Substitutions in a minibinder against an IS110-like transposase domain

The target is the Transposase IS110-like N-terminal domain-containing protein from Hymenobacteraceae.

Target sequence: MEKPINPQAPSFMLGIDVSNDSLDVCLIRVSDGRQLCHKLNNNPSGFRRMKAWLKQHGCEAGADTLCCMEHTGMYTRQLVHYLLARGVHVWLESALQIKRSVGMVRGKDDKVDAQRIARYALLHQQEAQCLSLSGVTLERLKD

Starting binder sequence: MKEEIKKIKKEIKALKKELKKLNKRQFKLQIIIARQGLNKGSPEYKEYLSVNEQARKVFKRIVSLKKLKKELEALQ

Structure prediction before any mutation:
């Protein structure tokens, strides 16, 4: 009888398109499919504003969130550490895998964007390869 | 030559509208699948795969038409 409530599947998918100076974010609320996008600076002030924006929309920006972004080298390090420290499930995925995502094509800008990344995470969340905070911390110490 | 380019632009516009409808249907199915924890055997998941294939075909057609449009424009 004491069945656990279903393993906590994330209530929110967060796709982030990371650039040197900016973040394009797309939030999907799984319960009703609401999809919201926003643009922020890629710095600690932008991370705090992102947290505030997420909370405005009912997202705790913690364990309730699966965040996906493409591997973009050094531009993601501060963001990834911020998100992991908050308990967000962080998934770095190859740009090729996201590009190969079937049927997710729009008539808008050809650039990979946060919306496509968030929808990729929604579809493939069972295959997520989430980072651990200890692994990220060790990498930073070696720098 | 201008008339061919106009016809291609019109077809691309129509296909983009169709692709938008397919993407909306994809997303609706993704949400249903995620909320209910449905597996690959469910009718909803099978419909999602079918809609994906339809969207892929429409996208390939758009890409092909954009390529043709560019070739015709280069001849002007």
């Amino acid at each position: 009888m004491e069945k656990p409530i279903n393993p906590q599947a994330p209530s929110f998918m967060l796709g982030i398109d990371v650039s040197n100076d900016s973040l394009d974010v797309c939030l999907i609320r799984v319960s009703d499919g609401r999809q919201l996008c926003h643009k922020l600076n890629n710095n600690p002030s932008g991370f705090r504003r992102m947290k505030a924006w997420l909370k405005q929309h009912g997202c705790e920006a913690g364990a309730d969130t699966l965040c996906c972004m493409e591997h973009t080298g050094m531009y993601t390090r501060q963001l990834v550490h911020y998100l992991l420290a908050r308990g967000v499930h962080v998934w770095l995925e190859s740009a090729l895998q996201i590009k190969r995502s079937v049927g997710m094509v729009r008539g808008k800008d050809d650039k990979v964007d946060a919306q496509r990344i968030a929808r990729y995470a929604l579809l493939h969340q069972q295959e997520a390869q989430c980072l651990s905070l200890s692994g990220v911390t060790l990498e930073r110490l070696k720098d | 030559m201008k008339e061919e380019i106009k016809k291609i632009k019109k077809e691309i516009k129509a296909l983009k509208k169709e692709l938008k409808k397919l993407n909306k249907r994809q997303f609706k199915l993704q949400i249903i699948i995620a909320r209910q924890g449905l597996n690959k055997g469910s009718p909803e998941y099978k419909e999602y795969l079918s809609v994906n294939e339809q969207a892929r075909k429409v996208f390939k057609r758009i890409v092909s038409l954009k390529k043709l449009k560019k070739e015709l424009e280069a001849l002007q």

All structures and binding changes here are computed predictions, not measurements.

1. Is predicted binding weaker or stronger with Phe27→Met and Gln30→Ser? Result: Weaker. Both substitutions lie in the binder's first helix, where they remove an aromatic ring and shorten a polar side chain. Neither this candidate nor the starting binder settles reliably on the target, so contacts cannot explain the difference. The starting binder remains the current lead.

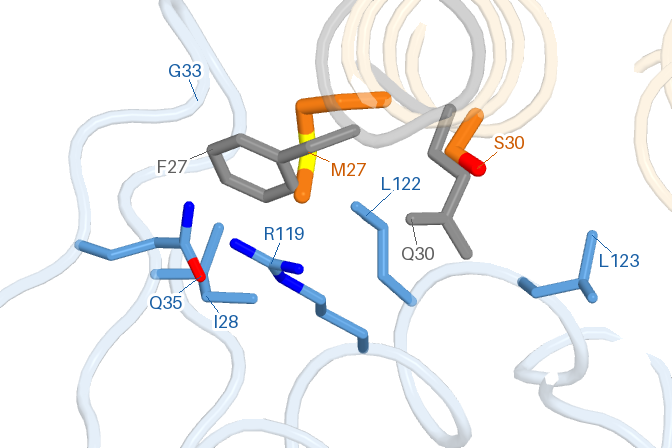
Phe27→Met and Gln30→Ser with target Ile28, Gln35, Arg119 and Leu122; old side chains are gray, new ones orange and target residues blue. Dashes in these pictures mark polar contacts in a single prediction; the discussion ignores those that don't recur across predictions.

2. Does the Arg35→Tyr candidate retain less predicted affinity than the current lead? Result: Yes, it retains less. A flexible, positive side chain in the first helix becomes a neutral ring. The binder's placement is still uncertain, leaving no dependable contacts to interpret. Arg35 stays.

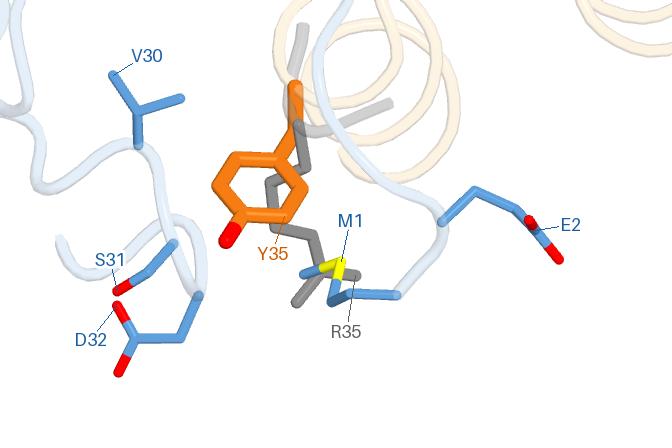
Arg35→Tyr with target Val30, Ser31 and Asp32.

3. Is the binder expected to bind better with Asn23→Asp and Phe59→Asn? Result: Yes, better. A well-defined complex now appears. Asp23, in the first helix, forms salt bridges with target Arg106 in a loop and Arg119 in a helix, while Asn59, in the second helix, makes no consistent contact. A carboxylate suits this positive patch, but the substitutions arrive together, so neither can take the credit alone. Both enter the current lead.

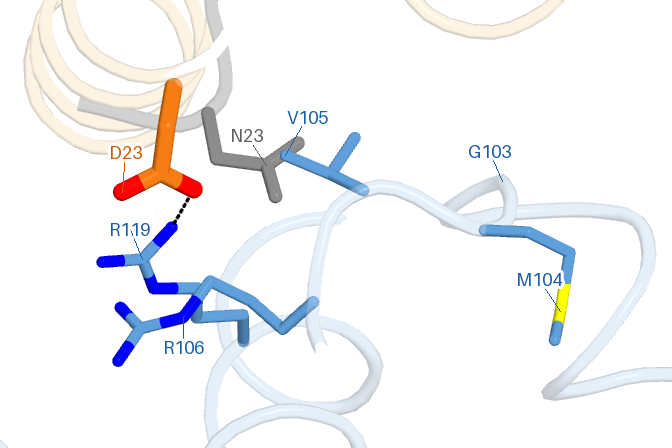
Asn23→Asp with target Met104, Arg106 and Arg119.

4. Is the Asp23→Glu candidate worth synthesizing for tighter binding? Result: No, it is predicted to bind worse. Glutamate keeps the charge and adds a methylene, yet the complex with its salt bridges to target Arg106 and Arg119 gives way to an uncertain placement. The reach of the acid seems to matter as well as its charge. Asp23 is kept.

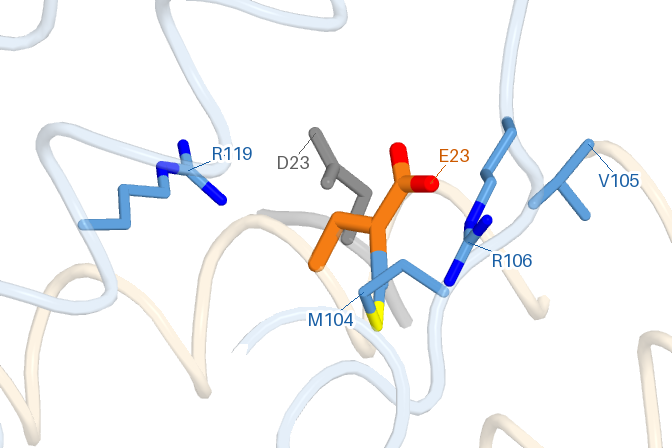
Asp23→Glu with target Arg106 and Arg119.

5. Does Arg35→Asn favour or disfavour binding in the model? Result: It disfavours binding. Binder Arg35 rests against target loop residue Val30 and its neighbour Ser31, and hydrogen-bonds to the Ser31 backbone. Asparagine bonds to the Val30 backbone instead but loses the packing, probably because it lacks arginine's long hydrocarbon stem. The current lead is unchanged.

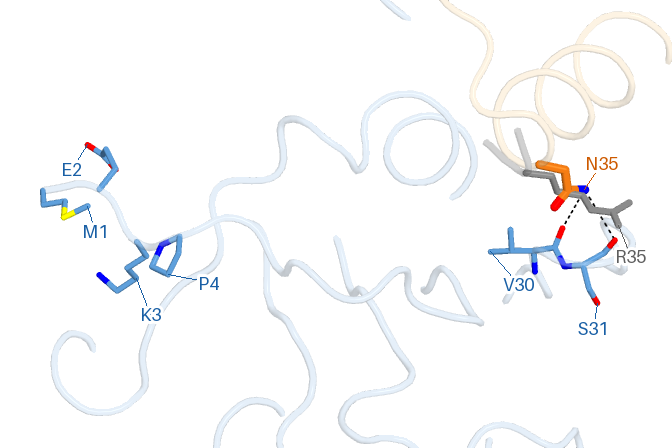
Arg35→Asn with target Val30 and Ser31.

6. Does Gln26→Ala help or hurt predicted binding? Result: It helps. Gln26, in the first helix, only grazes target Val102 and Arg119, and alanine merely brushes Arg119. The larger changes are elsewhere. Binder Gln30 trades packing against target Arg119 for hydrogen bonds to its side chain and backbone, and now lies against target Leu122, while binder Tyr48 loses a bond to the target Ser101 backbone. Trimming a little-used side chain may let its neighbour sit better. Ala26 is carried forward.

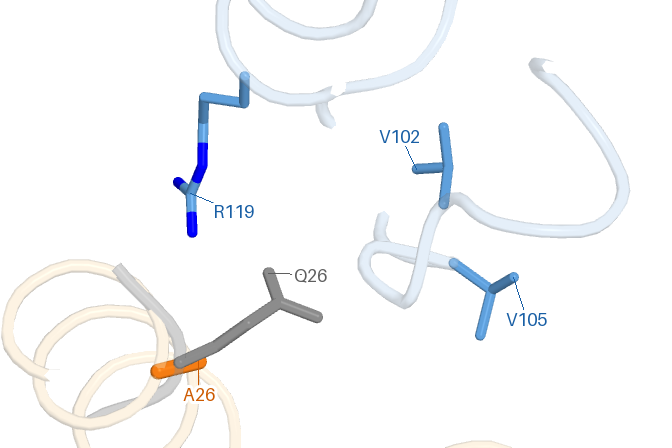
Gln26→Ala with target Val102 and Arg119.

7. Is modelled binding weaker or stronger with Gln36→Glu and Leu38→Tyr? Result: Weaker. Gln36 in the first helix and Leu38 in the following loop both skim target Lys3. Glu36 finds no lasting partner, whereas Tyr38 packs against target Leu123, Gln125 and Gln126 and hydrogen-bonds to Gln125 and the Leu122 backbone. Meanwhile, binder Lys40 loses its salt bridge to target Glu127, and binder Tyr45 and Asn59 come away from target Leu123 and Val105, respectively. These losses may outweigh the gains, though the effects of the substitutions cannot be separated. Neither is kept.

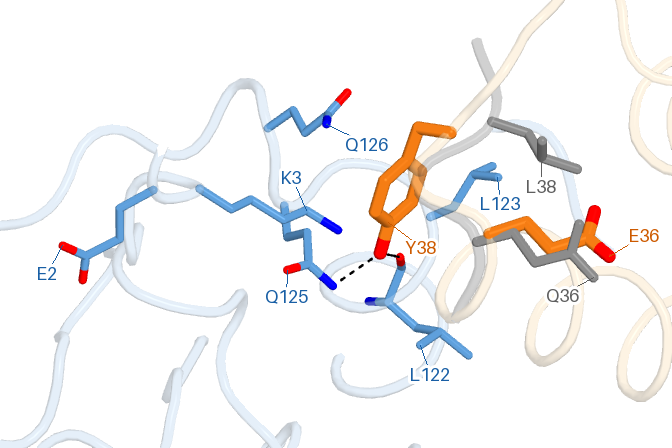
Gln36→Glu and Leu38→Tyr with target Lys3, Leu123, Gln125 and Gln126.

8. Does the Phe27→Tyr candidate retain less computed affinity than the current lead? Result: No, it retains about the same. Binder Phe27 lies across target strand residues Ile28, Gly33 and Gln35 and helix residues Arg119 and Leu122. Tyrosine keeps most of this packing, giving up Leu122 and adding a hydrogen bond to the Gly33 backbone. The exchange appears to be even, and Phe27 stays.

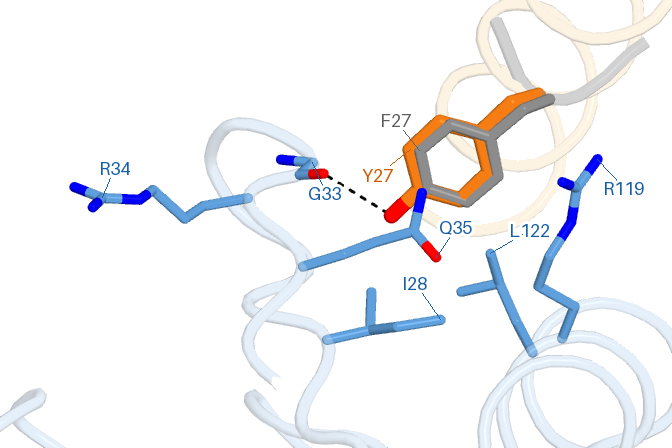
Phe27→Tyr with target Ile28, Gly33, Gln35, Arg119 and Leu122.

9. Is the binder predicted to bind better with Gln30→Glu? Result: Yes, better. Binder Gln30 hydrogen-bonds to target Arg119 and packs against Leu122. Glutamate, almost the same shape but negative, replaces these contacts with a salt bridge to Arg119. Pairing with this arginine apparently more than repays the losses, which include the salt bridge from binder Lys40 to target Glu127. Glu30 joins the current lead.

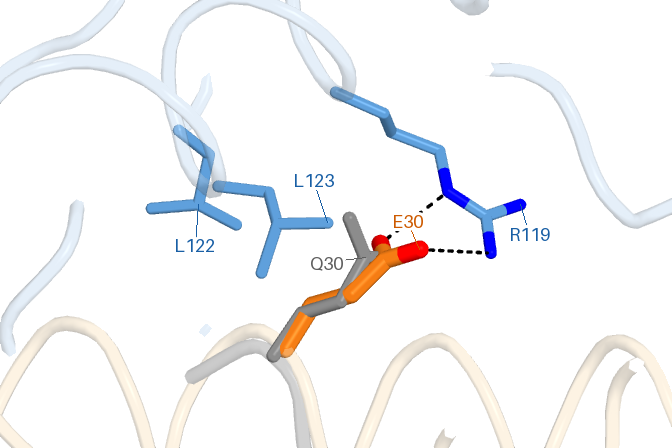
Gln30→Glu with target Arg119 and Leu122.

10. Would a candidate with Ala34→Lys and Arg35→Lys be worth making for tighter binding? Result: No, it is predicted to bind far worse. In the first helix, Lys34 touches target Leu122 as alanine does. Lys35 keeps the hydrogen bond to the target Ser31 backbone but loses arginine's packing on Val30 and Ser31. A long, charged side chain may fit poorly beside Leu122, but the contacts do not explain so large a drop or show which substitution causes it. Both are discarded.

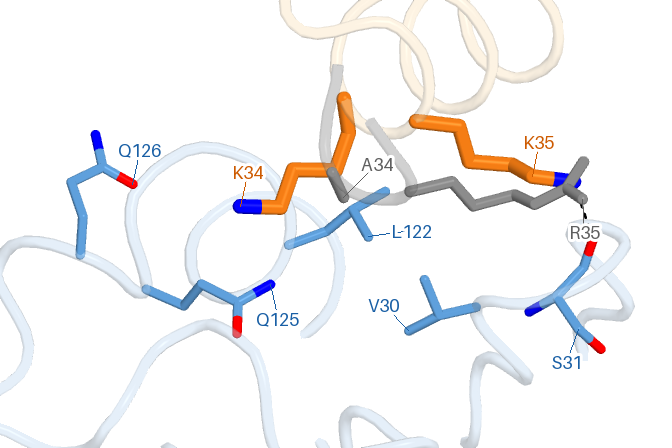
Ala34→Lys and Arg35→Lys with target Val30, Ser31 and Leu122.

11. Is Asn52→Lys expected to favour or disfavour binding? Result: It does neither. Asn52, in the second helix, has only a glancing contact with target Gly103. Lysine reaches farther along that loop, packing on Val102 and hydrogen-bonding to the backbones of Ser101 and Val102. The cost of immobilizing a flexible side chain and stripping away its water may cancel the benefit. Asn52 remains.

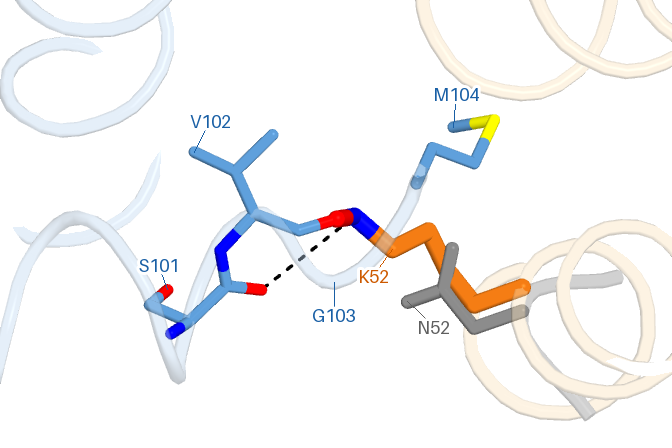
Asn52→Lys with target Ser101, Val102 and Gly103.

12. With Ala26 and Glu30 now in place, does Asp23→Glu help or hurt in the prediction? Result: It hurts. This time the complex stays well defined. Glu23 keeps the salt bridge to target Arg106 but loses the one to Arg119, and the return of the bridge between binder Lys40 and target Glu127 does not compensate. The shorter acid seems better placed to engage Arg119, and it stays.

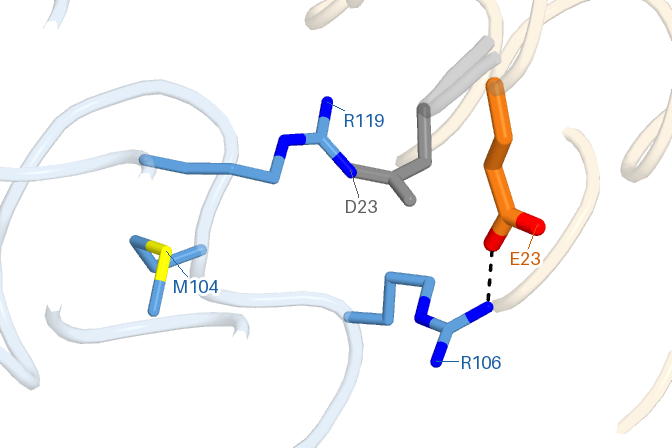
Asp23→Glu with target Met104, Arg106 and Arg119.

13. Is computed binding weaker or stronger with Ala34→Gly? Result: Stronger. Removing the methyl group that rests on target Leu122 comes with a shift in the binder's position, and the Gly34 backbone hydrogen-bonds to target Gln126. Binder Phe27 gains packing on target Leu122, and binder Glu30 on target Arg119 and Leu123. In exchange, binder Ile31 leaves target Gly33, and binder Arg35 leaves target Ser31. Glycine usually destabilizes a helix, but here it probably allows a closer fit. This candidate becomes the current lead.

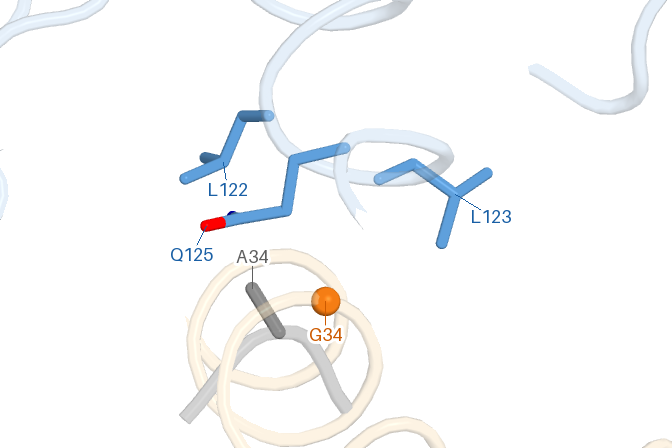
Ala34→Gly with target Leu122, Leu123 and Gln125, the old binder superimposed on the new pose.

14. Does the Gly34→Asn candidate retain less predicted affinity than the current lead? Result: Yes, it retains less. Asparagine packs on target Leu122 and hydrogen-bonds to its backbone and to Gln125, but the bond to Gln126 disappears. Binder Ile31 and Arg35 recover their earlier contacts with target Gly33 and Ser31, while binder Asp23 and Tyr48 lose hold of target Met104 and Val102, respectively. A side chain here seems to push the binder back toward its previous position. Gly34 is retained.

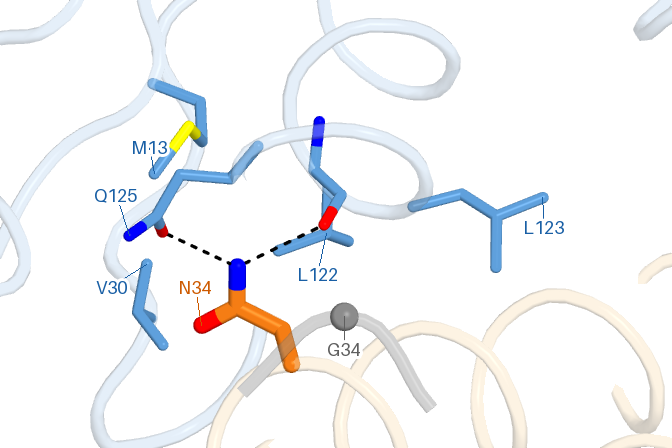
Gly34→Asn with target Leu122, Leu123 and Gln125.

15. Does the modelled binder bind better with Phe27→Leu and Tyr45→His? Result: No, about the same. Leu27 still covers target Gly33, Gln35 and Arg119 but no longer reaches Ile28 or Leu122. In the second helix, Tyr45 only brushes target His124, and histidine makes no persistent contact. Binder Glu30 picks up packing on target Leu122, and binder Asn59 loses its hydrogen bond to the target Gly107 backbone. A ring at position 27 appears dispensable, at least in this combination. The current lead stands.

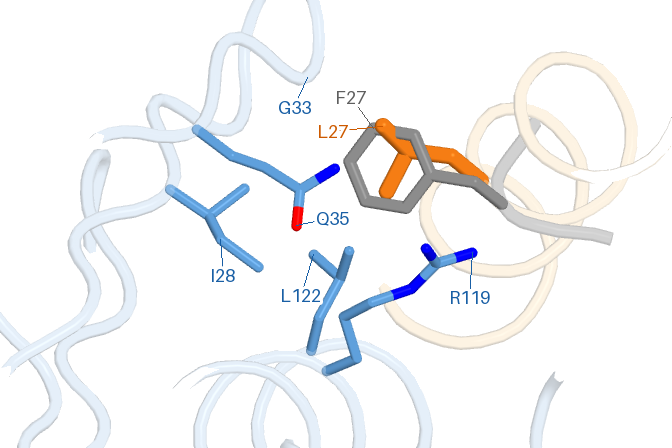
Phe27→Leu with target Ile28, Gly33, Gln35, Arg119 and Leu122.

16. Is the Asp23→Asn candidate worth synthesizing for tighter binding? Result: No, it is expected to bind far worse. In the current lead, Asp23 packs against target Met104 and forms a salt bridge with Arg119. Asparagine, similar in size but neutral, makes only faint contact with target Val105 and Arg119, and binder Asn59 also loses its bond to target Gly107. Restoring this starting residue by itself points to the negative charge as a major contributor. Asp23 stays.

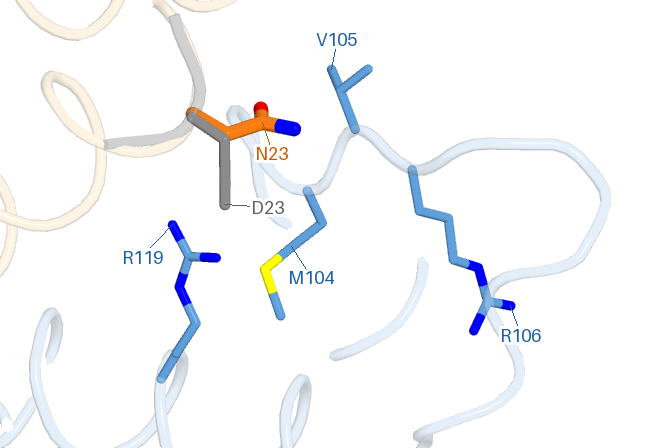
Asp23→Asn with target Met104, Val105 and Arg119.

17. Does Arg35→Met favour or disfavour predicted binding? Result: It does neither. Binder Arg35 now packs on target Val30 and hydrogen-bonds to Gln125 and the Pro10 backbone, while its own backbone bonds to Gln126. Methionine keeps only the Val30 packing, and binder Ile31 loses touch with target Leu122. Together with the asparagine candidate, this suggests that covering Val30 matters more than charge or hydrogen bonds. Arg35 is kept.

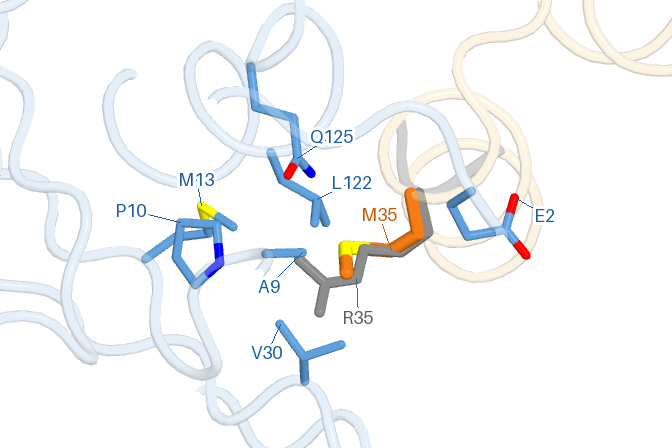
Arg35→Met with target Pro10, Val30 and Gln125.

18. Do Glu30→Lys and Ile33→Pro help or hurt modelled binding? Result: They hurt greatly. In the current lead, Glu30 pairs with target Arg119, and both Glu30 and Ile33 pack on target Leu123. The candidate has no reliable placement. Lysine would bring a positive charge up to the arginine, and proline tends to break a helix, so either could be responsible. Neither is carried forward.

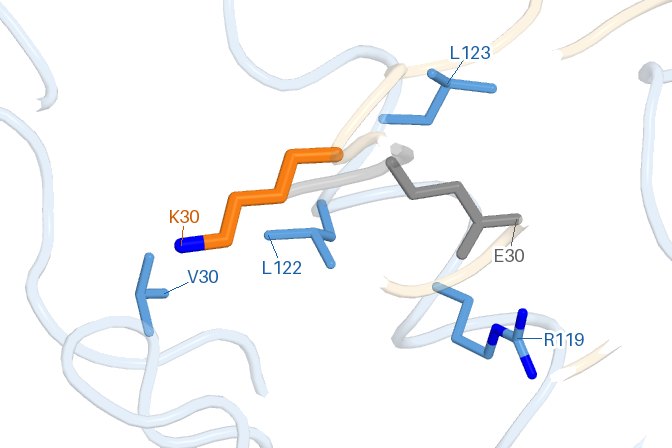
Glu30→Lys with target Arg119, Leu122 and Leu123, the candidate superimposed on the earlier design's pose.

The best design overall is candidate 13, which carries Asn23→Asp, Gln26→Ala, Gln30→Glu, Ala34→Gly and Phe59→Asn. It is predicted to bind far better than the starting binder, with a confidently modelled interface.

Final binder sequence: MKEEIKKIKKEIKALKKELKKLDKRAFKLEIIIGRQGLNKGSPEYKEYLSVNEQARKVNKRIVSLKKLKKELEALQ

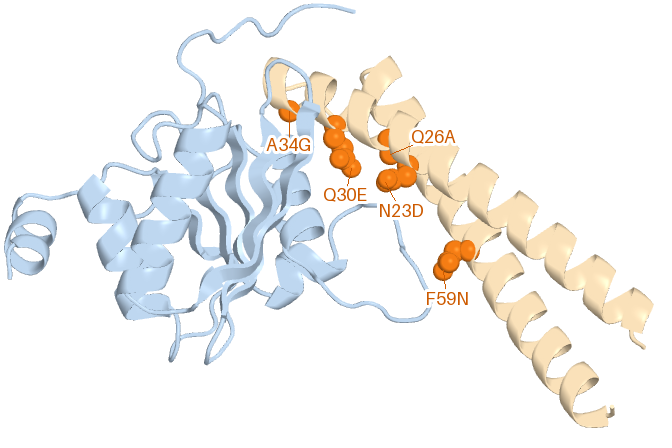
The whole final complex, with the target pale blue, the binder pale orange and side chains that differ from the start as orange spheres.

For this target, the predictions favour a first helix that presents acids to target Arg119: aspartate specifically at binder position 23, and glutamate at 30. They also favour small residues nearby, with alanine at 26 and glycine at 34, where the binder passes close to target Leu122 and Gln126.

Around these positions, the predictions favour nonpolar packing. Binder position 27 takes a sizeable, largely hydrophobic side chain against the target's strands and Arg119: phenylalanine, tyrosine or, tested only in a pair, leucine. Position 35 suits a long side chain that covers target Val30, such as arginine or methionine. Binder Ile31 and Ile33 lie on target Leu122 and Leu123, while Tyr48, Leu49, Asn52, Ala55 and Asn59 of the second helix line the target loop from Val102 to Gly107. Of these, only Asn52 is varied alone, so the needs of the others remain uncertain.

The predictions argue against lengthening or neutralizing binder Asp23, adding a side chain at 34, or putting asparagine or tyrosine at 35. Lysines at 34 and 35, and lysine at 30 with proline at 33, fare very poorly as pairs. Extra contacts do not guarantee better predicted binding, particularly when established ones are lost elsewhere.